Side-chain replacements in a nanobody designed against a bacterial phosphatase

The target was a serine/threonine-protein phosphatase from Acanthopleuribacter pedis, possibly a single domain of it: MFPDKASCGPAVMAVADGMGGHQGGEVAAKLCIKIFGETLKDGYDGAWRWPDAWGKPPKTGERDLESFILEHALMTAHLAISKLAREDNTLHDMGTTFTGALIEGETLYSIHAGDSRLYRYRNGFLNQLTRDHRYDPAVGDTLMIPAALAERTTAPNVLTQSVGNGPLKPDLDSHKLQWGDILLFCSDGLTDMISDEHIRRILGAGTSAQQRAQALIDAALLQGGRDNVTAVVATCL

The starting design was a nanobody of 115 residues: EVQLVESGGGLVQAGESLRLSCAASGSLALVIAMGWYRQPPGKQREGVAAIYINGIIFYAESVKGRFAISKANAKNTVYLQMNSLRPEDTAVYYCKVRDVLGDYWGQGTQVTVSS

Backbone model:
Amino acid sequence: MFPDKASCGPAVMAVADGMGGHQGGEVAAKLCIKIFGETLKDGYDGAWRWPDAWGKPPKTGERDLESFILEHALMTAHLAISKLAREDNTLHDMGTTFTGALIEGETLYSIHAGDSRLYRYRNGFLNQLTRDHRYDPAVGDTLMIPAALAERTTAPNVLTQSVGNGPLKPDLDSHKLQWGDILLFCSDGLTDMISDEHIRRILGAGTSAQQRAQALIDAALLQGGRDNVTAVVATCL
Amino acid sequence: EVQLVESGGGLVQAGESLRLSCAASGSLALVIAMGWYRQPPGKQREGVAAIYINGIIFYAESVKGRFAISKANAKNTVYLQMNSLRPEDTAVYYCKVRDVLGDYWGQGTQVTVSS
């Protein structure tokens, strides 16, 4: 999903990759993006101050207002999707990943749940800014996989978090941006098909965000990619 | 067809109170948030207060401590108690209900606070 690009105001970008039977994943992803975006917009229409009803700002003080608003928006979507899933048997297993960010001034504030990703390309280097929320069987800590989950799955790519299904504790982070930074939000449809090195080279060679996004999608499709390849590219100028 | 019916507006003197109510009727699927916006004369519409599905409440800085939002879930009704009214609170007040299927707005009710 492409947020409104504001020249002087905050910019919002996100990707969501839905899961669940037939149409459930698509419903969850669309609702998550919609509710998240609408909830954030409420803040920019003048409603977003630290509300007395929330009590005190986070006591550790390291979480700024932007991060708290991002968490509120995603948890609102999470609760709404969870309630709808319980009310409709055809949607009972629906959920979605979510990787999103708010850019305000020179700071990117990110919120993340699942295995979609946010990357930063800077001065020839590609860094993944998010941590995949899934079981990793290549790590020597395989005892962390619940036995019931292990018996019911055939693949190591089982998510440990999703929006709308199960417990959710999203990752919140912030990063200082520099002029010329390139940001990539993507689903696993991209990263399952092409390597980080291939992504790095495509981002370094392009001349526009649109050209870079298209080249990434084309590269994934050439490697036998499926229809659900999502890439959102933004350049920091 | 969803309809929002606002009531409780009017003309009052500074320092007095008003209570606005907004009842939502029709087929709502799942209410995400309910709230109040206002448009002062010659100015843009601004948020006043909102209450979300998880119970979290927001207030505009200009009304904190004077206004209180509440809801009656059984009636899909949201209220705005406005105390210690000031002339700058003069505006058309709009109820808004955000449902998963769409946003709905009331027709607006005039609140005029005279000195």

The site was mostly helical. One stretch of the target offered I35, E38, T39 and D42, another ran from H72 to E87, and a tryptophan-rich segment held W48, W50 and W54. Both chains are numbered sequentially, with no antibody numbering scheme. All structures and effects on binding here were computed, not measured.

At the start, the binder's CDR1 placed L30 against target A80, K83 and L84, and I32 against target I35. CDR2 packed through Y52, I53, I56 and F58, while R98 in CDR3 formed salt bridges with target E38 and D42. Each step was made on the running best and compared with it.

The first step combined I to V at position 32 with I to N at position 56, and the variant was expected to be a far weaker binder. Binder I32 had rested on target I35, and I56 on target W54 and H72. With one side chain shortened and the other made polar, the nanobody could no longer be placed reliably, so there were no new contacts to interpret. The starting design was kept.

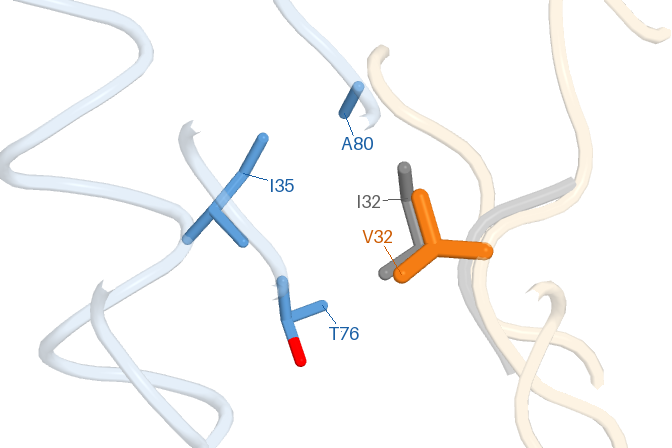
I to V at position 32, with the variant laid onto the earlier pose near target I35, T76 and A80; close-ups show old side chains in gray, new ones in orange and target residues in blue. These views use one predicted model apiece and draw its polar contacts as dashes; the text counts only contacts that most of the models share.

Next came A to Q at position 33, which was expected to help. The alanine had made no steady contact, whereas the longer, polar glutamine just reached target D42 and W48. Elsewhere, binder I56 gained packing on target P51, and binder K64 formed a salt bridge with target D52. Since the glutamine's own contact was so light, the benefit may have come from a small adjustment across the interface. This variant became the running best.

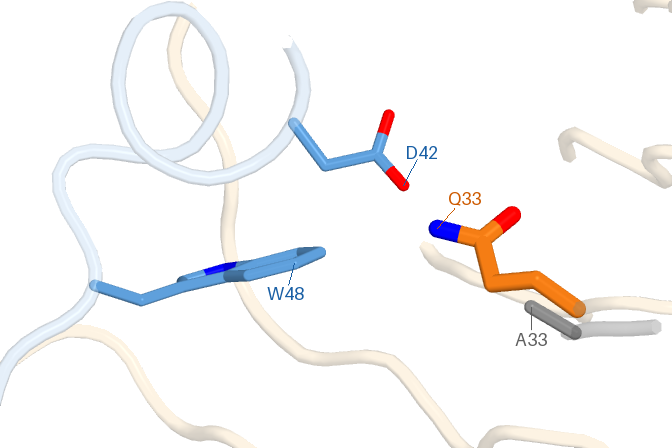
A to Q at position 33, beside target D42 and W48.

Pairing I to V at position 57 with K to P at position 96 was expected to hurt. Binder I57 had grazed target P51 and K96 had grazed target D42, and neither new residue kept a steady contact. Such faint contacts explain little. Proline might have disturbed the strand leading into CDR3, but the two replacements were not separated, and both were dropped.

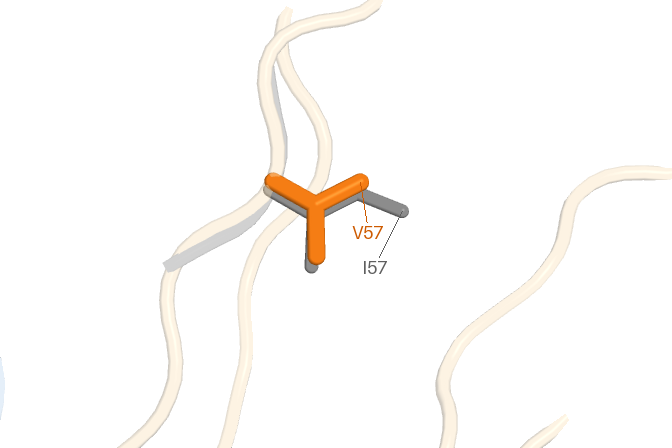
I to V at position 57, with no target residue close enough to be drawn.

On its own, I to N at position 56 gave what was expected to be a much weaker binder. The isoleucine had packed on target P51, W54 and H72, while the asparagine had no steady partner. The nanobody shifted, and binder F58 lost target W54 as R98 lost its salt bridge to target E38. A small amide was probably a poor match for these ring surfaces, and this replacement may also account for the first step. I56 stayed.

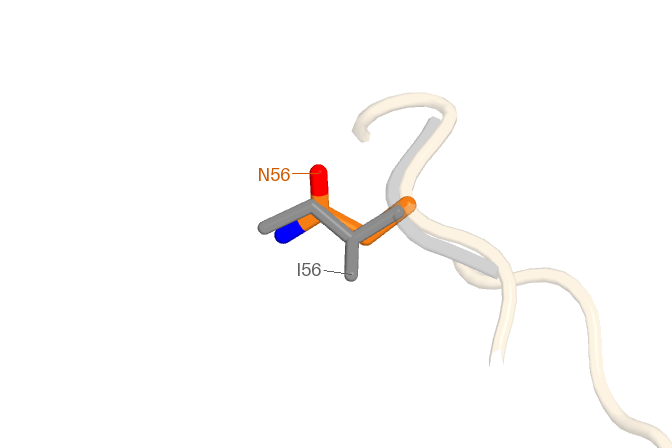
I to N at position 56, with the old binder laid onto the new pose and no target residue close enough to be drawn.

With L to I at position 30 and N to D at position 54, the design was expected to be a stronger binder. I30 covered the same target residues as the leucine: A80, K83 and L84. Binder N54 had only brushed target H72, T76 and L79, but D54 made a hydrogen bond to H72, a natural partner for a carboxylate. Binder I53 traded target K83 for T76, and F58 added target W50. The new bond is a plausible source of the gain, though neither replacement was tested alone. Both joined Q33 in the running best.

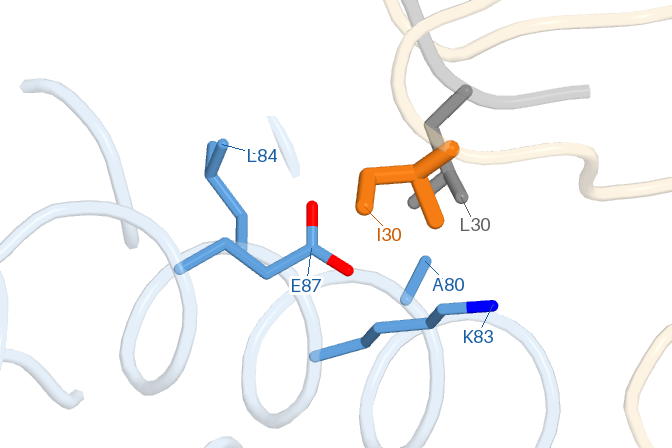
L to I at position 30, beside target A80, K83, L84 and E87.

The following step, A to T at position 50 with F to S at position 58, was expected to hurt. Binder A50 had packed on target W48, a contact the threonine did not hold. F58 had lain among target W48, W50, W54 and H72, whereas the serine only skimmed target A47. Removing a large ring from this aromatic cluster seems the likelier cause, although the threonine may have contributed. Neither was kept.

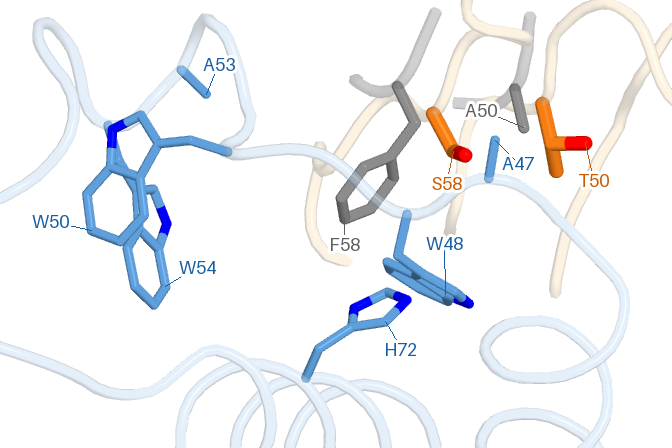
F to S at position 58 and A to T at position 50, with target A47, W48, W50, A53, W54 and H72.

Tried alone, I to V at position 32 was expected to leave binding about the same. Valine packed on target I35 just as isoleucine had, suggesting that the extra carbon mattered little. This pointed further toward N56 as the trouble in the first step. The running best retained I32.

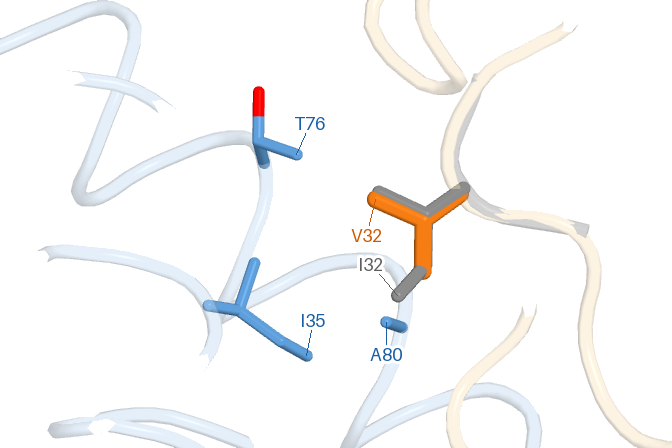
I to V at position 32, near target I35, T76 and A80.

A variant carrying I to L at position 32 and D to N at position 54 was expected to be a far weaker binder. Yet L32 still packed on target I35, and N54 still made a hydrogen bond to target H72, so the contacts do not explain the drop. Leucine branches farther from the backbone than isoleucine or valine, and asparagine lacks the charge of aspartate. Either difference could have mattered, and the pair was discarded.

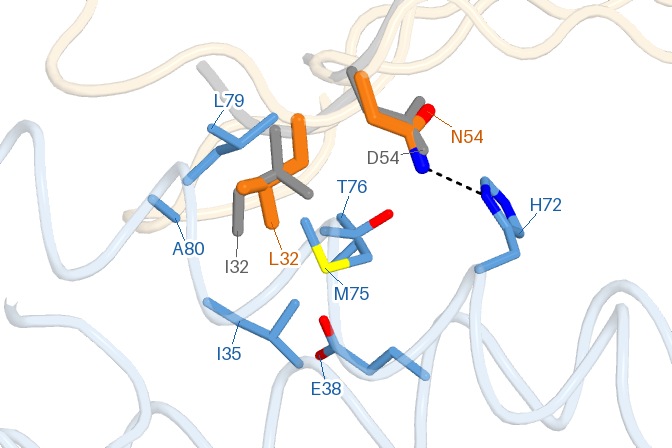
D to N at position 54 and I to L at position 32, with target I35, E38, H72, M75, T76, L79 and A80.

Making I to Q at position 56 together with R to Y at position 98 was expected to hurt. Q56 packed on target W54 and hydrogen-bonded to it, but lost target H72. Y98 still lay against target E38, though a neutral ring could not keep the arginine's salt bridges to E38 and D42. Binder D103 also came near the like-charged E38, and binder F58 lost target W50. Poorer charge pairing and poorer packing were both plausible causes, and the running best stood.

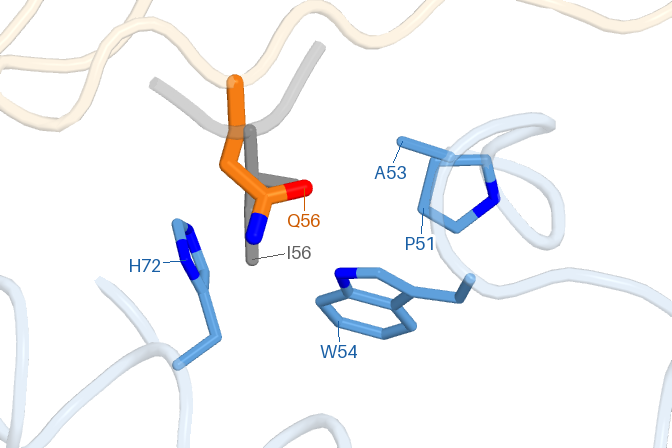
I to Q at position 56, with target P51, A53, W54 and H72.

Two histidines came next, I to H at position 53 and I to H at position 56, and were expected to hurt badly. Binder I53 had spanned target T76, L79 and A80, but H53 held only L79. H56 kept target W54 and H72 and added a hydrogen bond to W54. Meanwhile binder D54 lost its bond to target H72, and binder D103 approached target E38. A polar ring may have fitted the largely nonpolar helix face at position 53 poorly. Both isoleucines stayed.

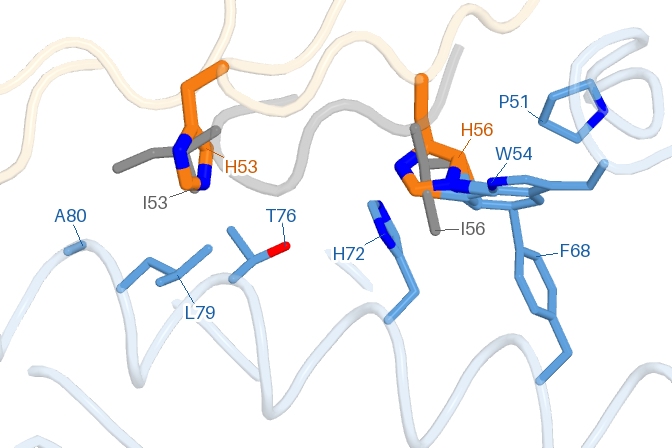
I to H at positions 56 and 53, with target P51, W54, F68, H72, T76, L79 and A80.

After Y to N at position 52 and D to F at position 54, the nanobody was expected to be a much weaker binder. Binder Y52 had packed on target T39 and H72 and hydrogen-bonded to target D42, while binder D54 had bonded to H72. The variant had no dependable position on the target. Shrinking one side chain while making its neighbour bulky and nonpolar probably upset the fit of CDR2, and neither change was carried forward.

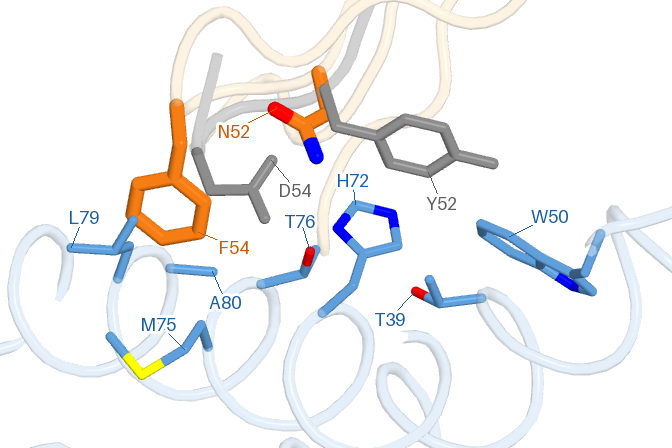
D to F at position 54 and Y to N at position 52, with the variant laid onto the earlier pose near target T39, W50, H72, M75, T76, L79 and A80.

Combining I to V at position 30 with I to H at position 56 was expected to make little difference. V30 kept target A80, K83 and L84. H56 packed on target F68 and H72, and binder Y59 took up contact with target W54. Position 56 could apparently accept a ring that preserved packing, which casts more suspicion on H53 in the double histidine variant. The running best was unchanged.

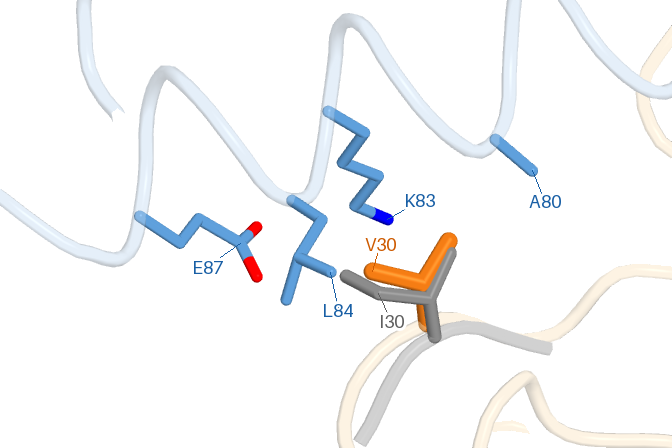
I to V at position 30, beside target A80, K83, L84 and E87.

When I to V at position 30 was paired with D to Q at position 54, the result was expected to be a weaker binder. V30 again held the same partners. Q54 hydrogen-bonded to target H72 and T76 and packed on target L79, so added contacts did not bring a better prediction. As valine had seemed tolerable in the previous step, the glutamine's extra length or missing charge was the likelier cause. The variant was set aside.

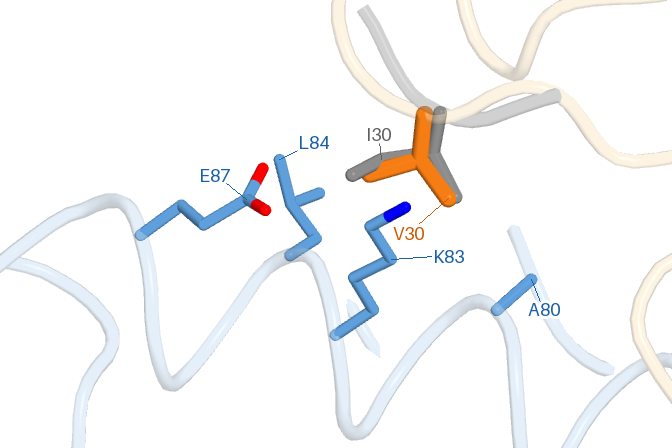
I to V at position 30, with target A80, K83, L84 and E87.

The single replacement Y to F at position 52 was expected to hurt. Phenylalanine preserved the packing on target T39 and H72, but without a hydroxyl it could not hydrogen-bond to target D42. This clean comparison suggested that the bond was useful in its own right, and Y52 was retained.

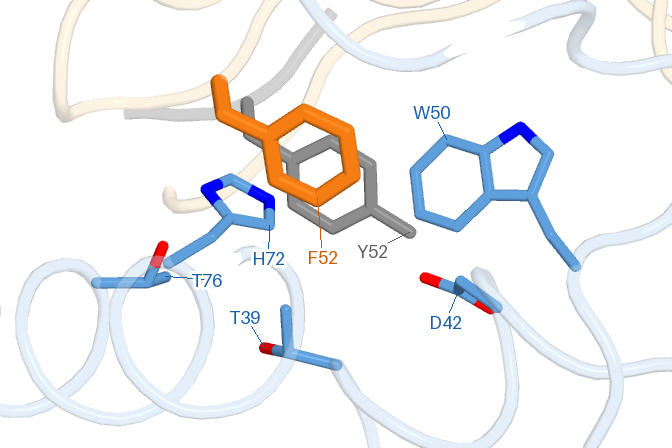
Y to F at position 52, with target T39, D42, W50, H72 and T76.

No real change was expected from A to M at position 50. Methionine packed on target W48 as alanine had and found no new partner. There seemed to be room for a flexible, nonpolar side chain but no reward for it, so A50 remained.

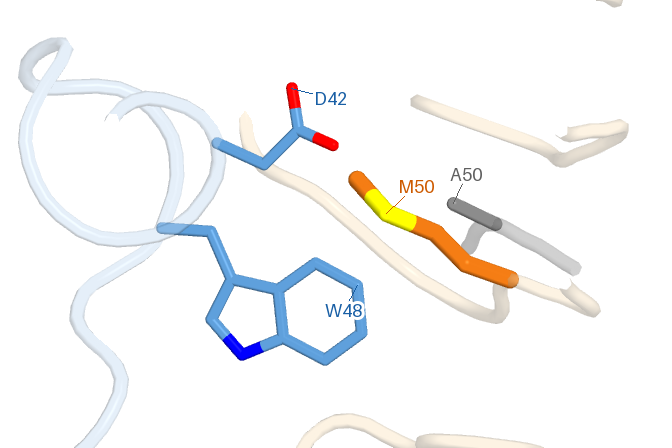
A to M at position 50, beside target D42 and W48.

Together, Q to I at position 33 and Y to Q at position 52 were expected to hurt severely. Binder I33 still brushed target D42 but no longer W48. Q52 kept target H72 while losing T39 and the hydrogen bond to D42. Binder D54 and I56 both lost target H72, and F58 lost target W50. New packing of binder I53 on target K83 and I56 on target A53 evidently did not compensate. The result fitted a central role for the tyrosine, though I33 may have shared the blame. Both were rejected.

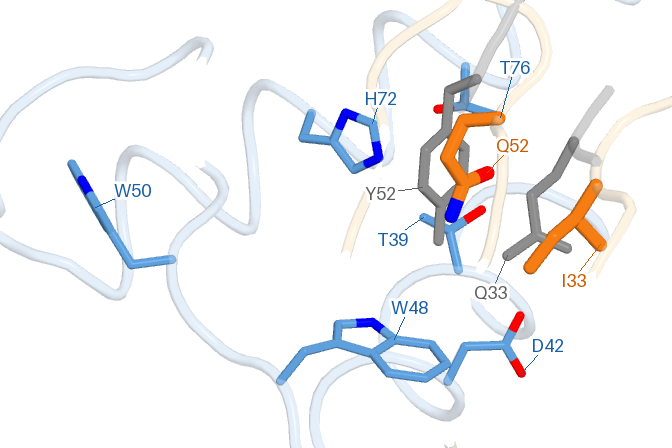
Y to Q at position 52 and Q to I at position 33, with target T39, D42, W48, W50, H72 and T76.

Introducing I to K at position 30 and I to D at position 56 produced what was expected to be a far weaker binder. The isoleucines had packed on target A80, K83 and L84 and on target W54 and H72, respectively, and the variant had no trustworthy bound arrangement. Lysine would bring positive charge near target K83, and aspartate would be costly to bury against a tryptophan, but their effects could not be separated. Neither was adopted.

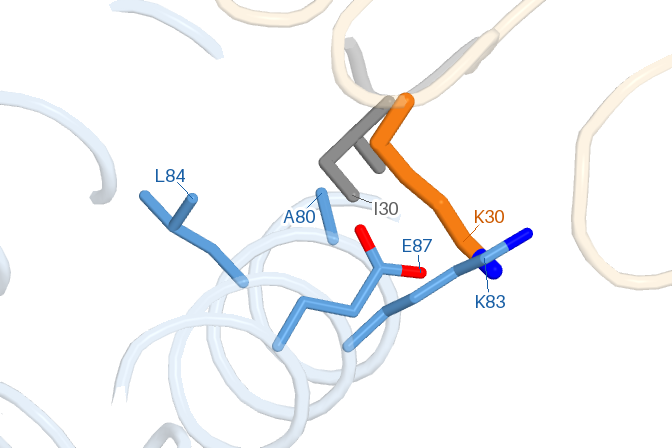
I to K at position 30, with the variant laid onto the earlier pose near target A80, K83, L84 and E87.

The best design overall came from the fifth step and carried L to I at position 30, A to Q at position 33 and N to D at position 54. It had a confidently predicted interface and was expected to be a far stronger binder than the start. Its sequence was: EVQLVESGGGLVQAGESLRLSCAASGSLAIVIQMGWYRQPPGKQREGVAAIYIDGIIFYAESVKGRFAISKANAKNTVYLQMNSLRPEDTAVYYCKVRDVLGDYWGQGTQVTVSS

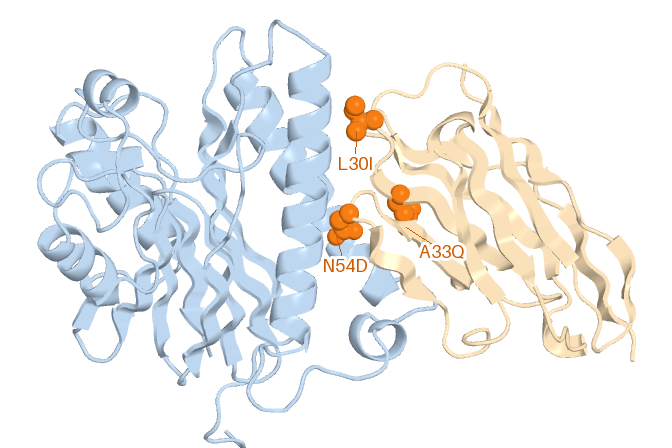
The whole final complex, with the target in pale blue, the binder in pale orange and the side chains that differ from the start as orange spheres.

For this target, the predictions favored nonpolar packing supported by well-placed polar groups. Along the helices, they favored a branched aliphatic residue at binder position 30 against target A80, K83 and L84, isoleucine or valine at 32 against target I35, and isoleucine at 53 against target T76, L79 and A80. Around the target's tryptophans and H72, they favored phenylalanine at 58 and isoleucine at 56, where histidine was tolerated in one pairing. Binder A50 and framework Y37 completed the packing on target W48.

The preferred polar residues were tyrosine at 52, with its hydroxyl on target D42, aspartate at 54 facing target H72, arginine at 98 between target E38 and D42, and glutamine at 33. The clearest changes to avoid, each tested alone, were asparagine at 56 and loss of the hydroxyl at 52. Paired replacements also argued, less directly, against putting charge at 30 or 56, leucine at 32, histidine at 53 or a small residue at 58, and against removing the charge at 54 or 98.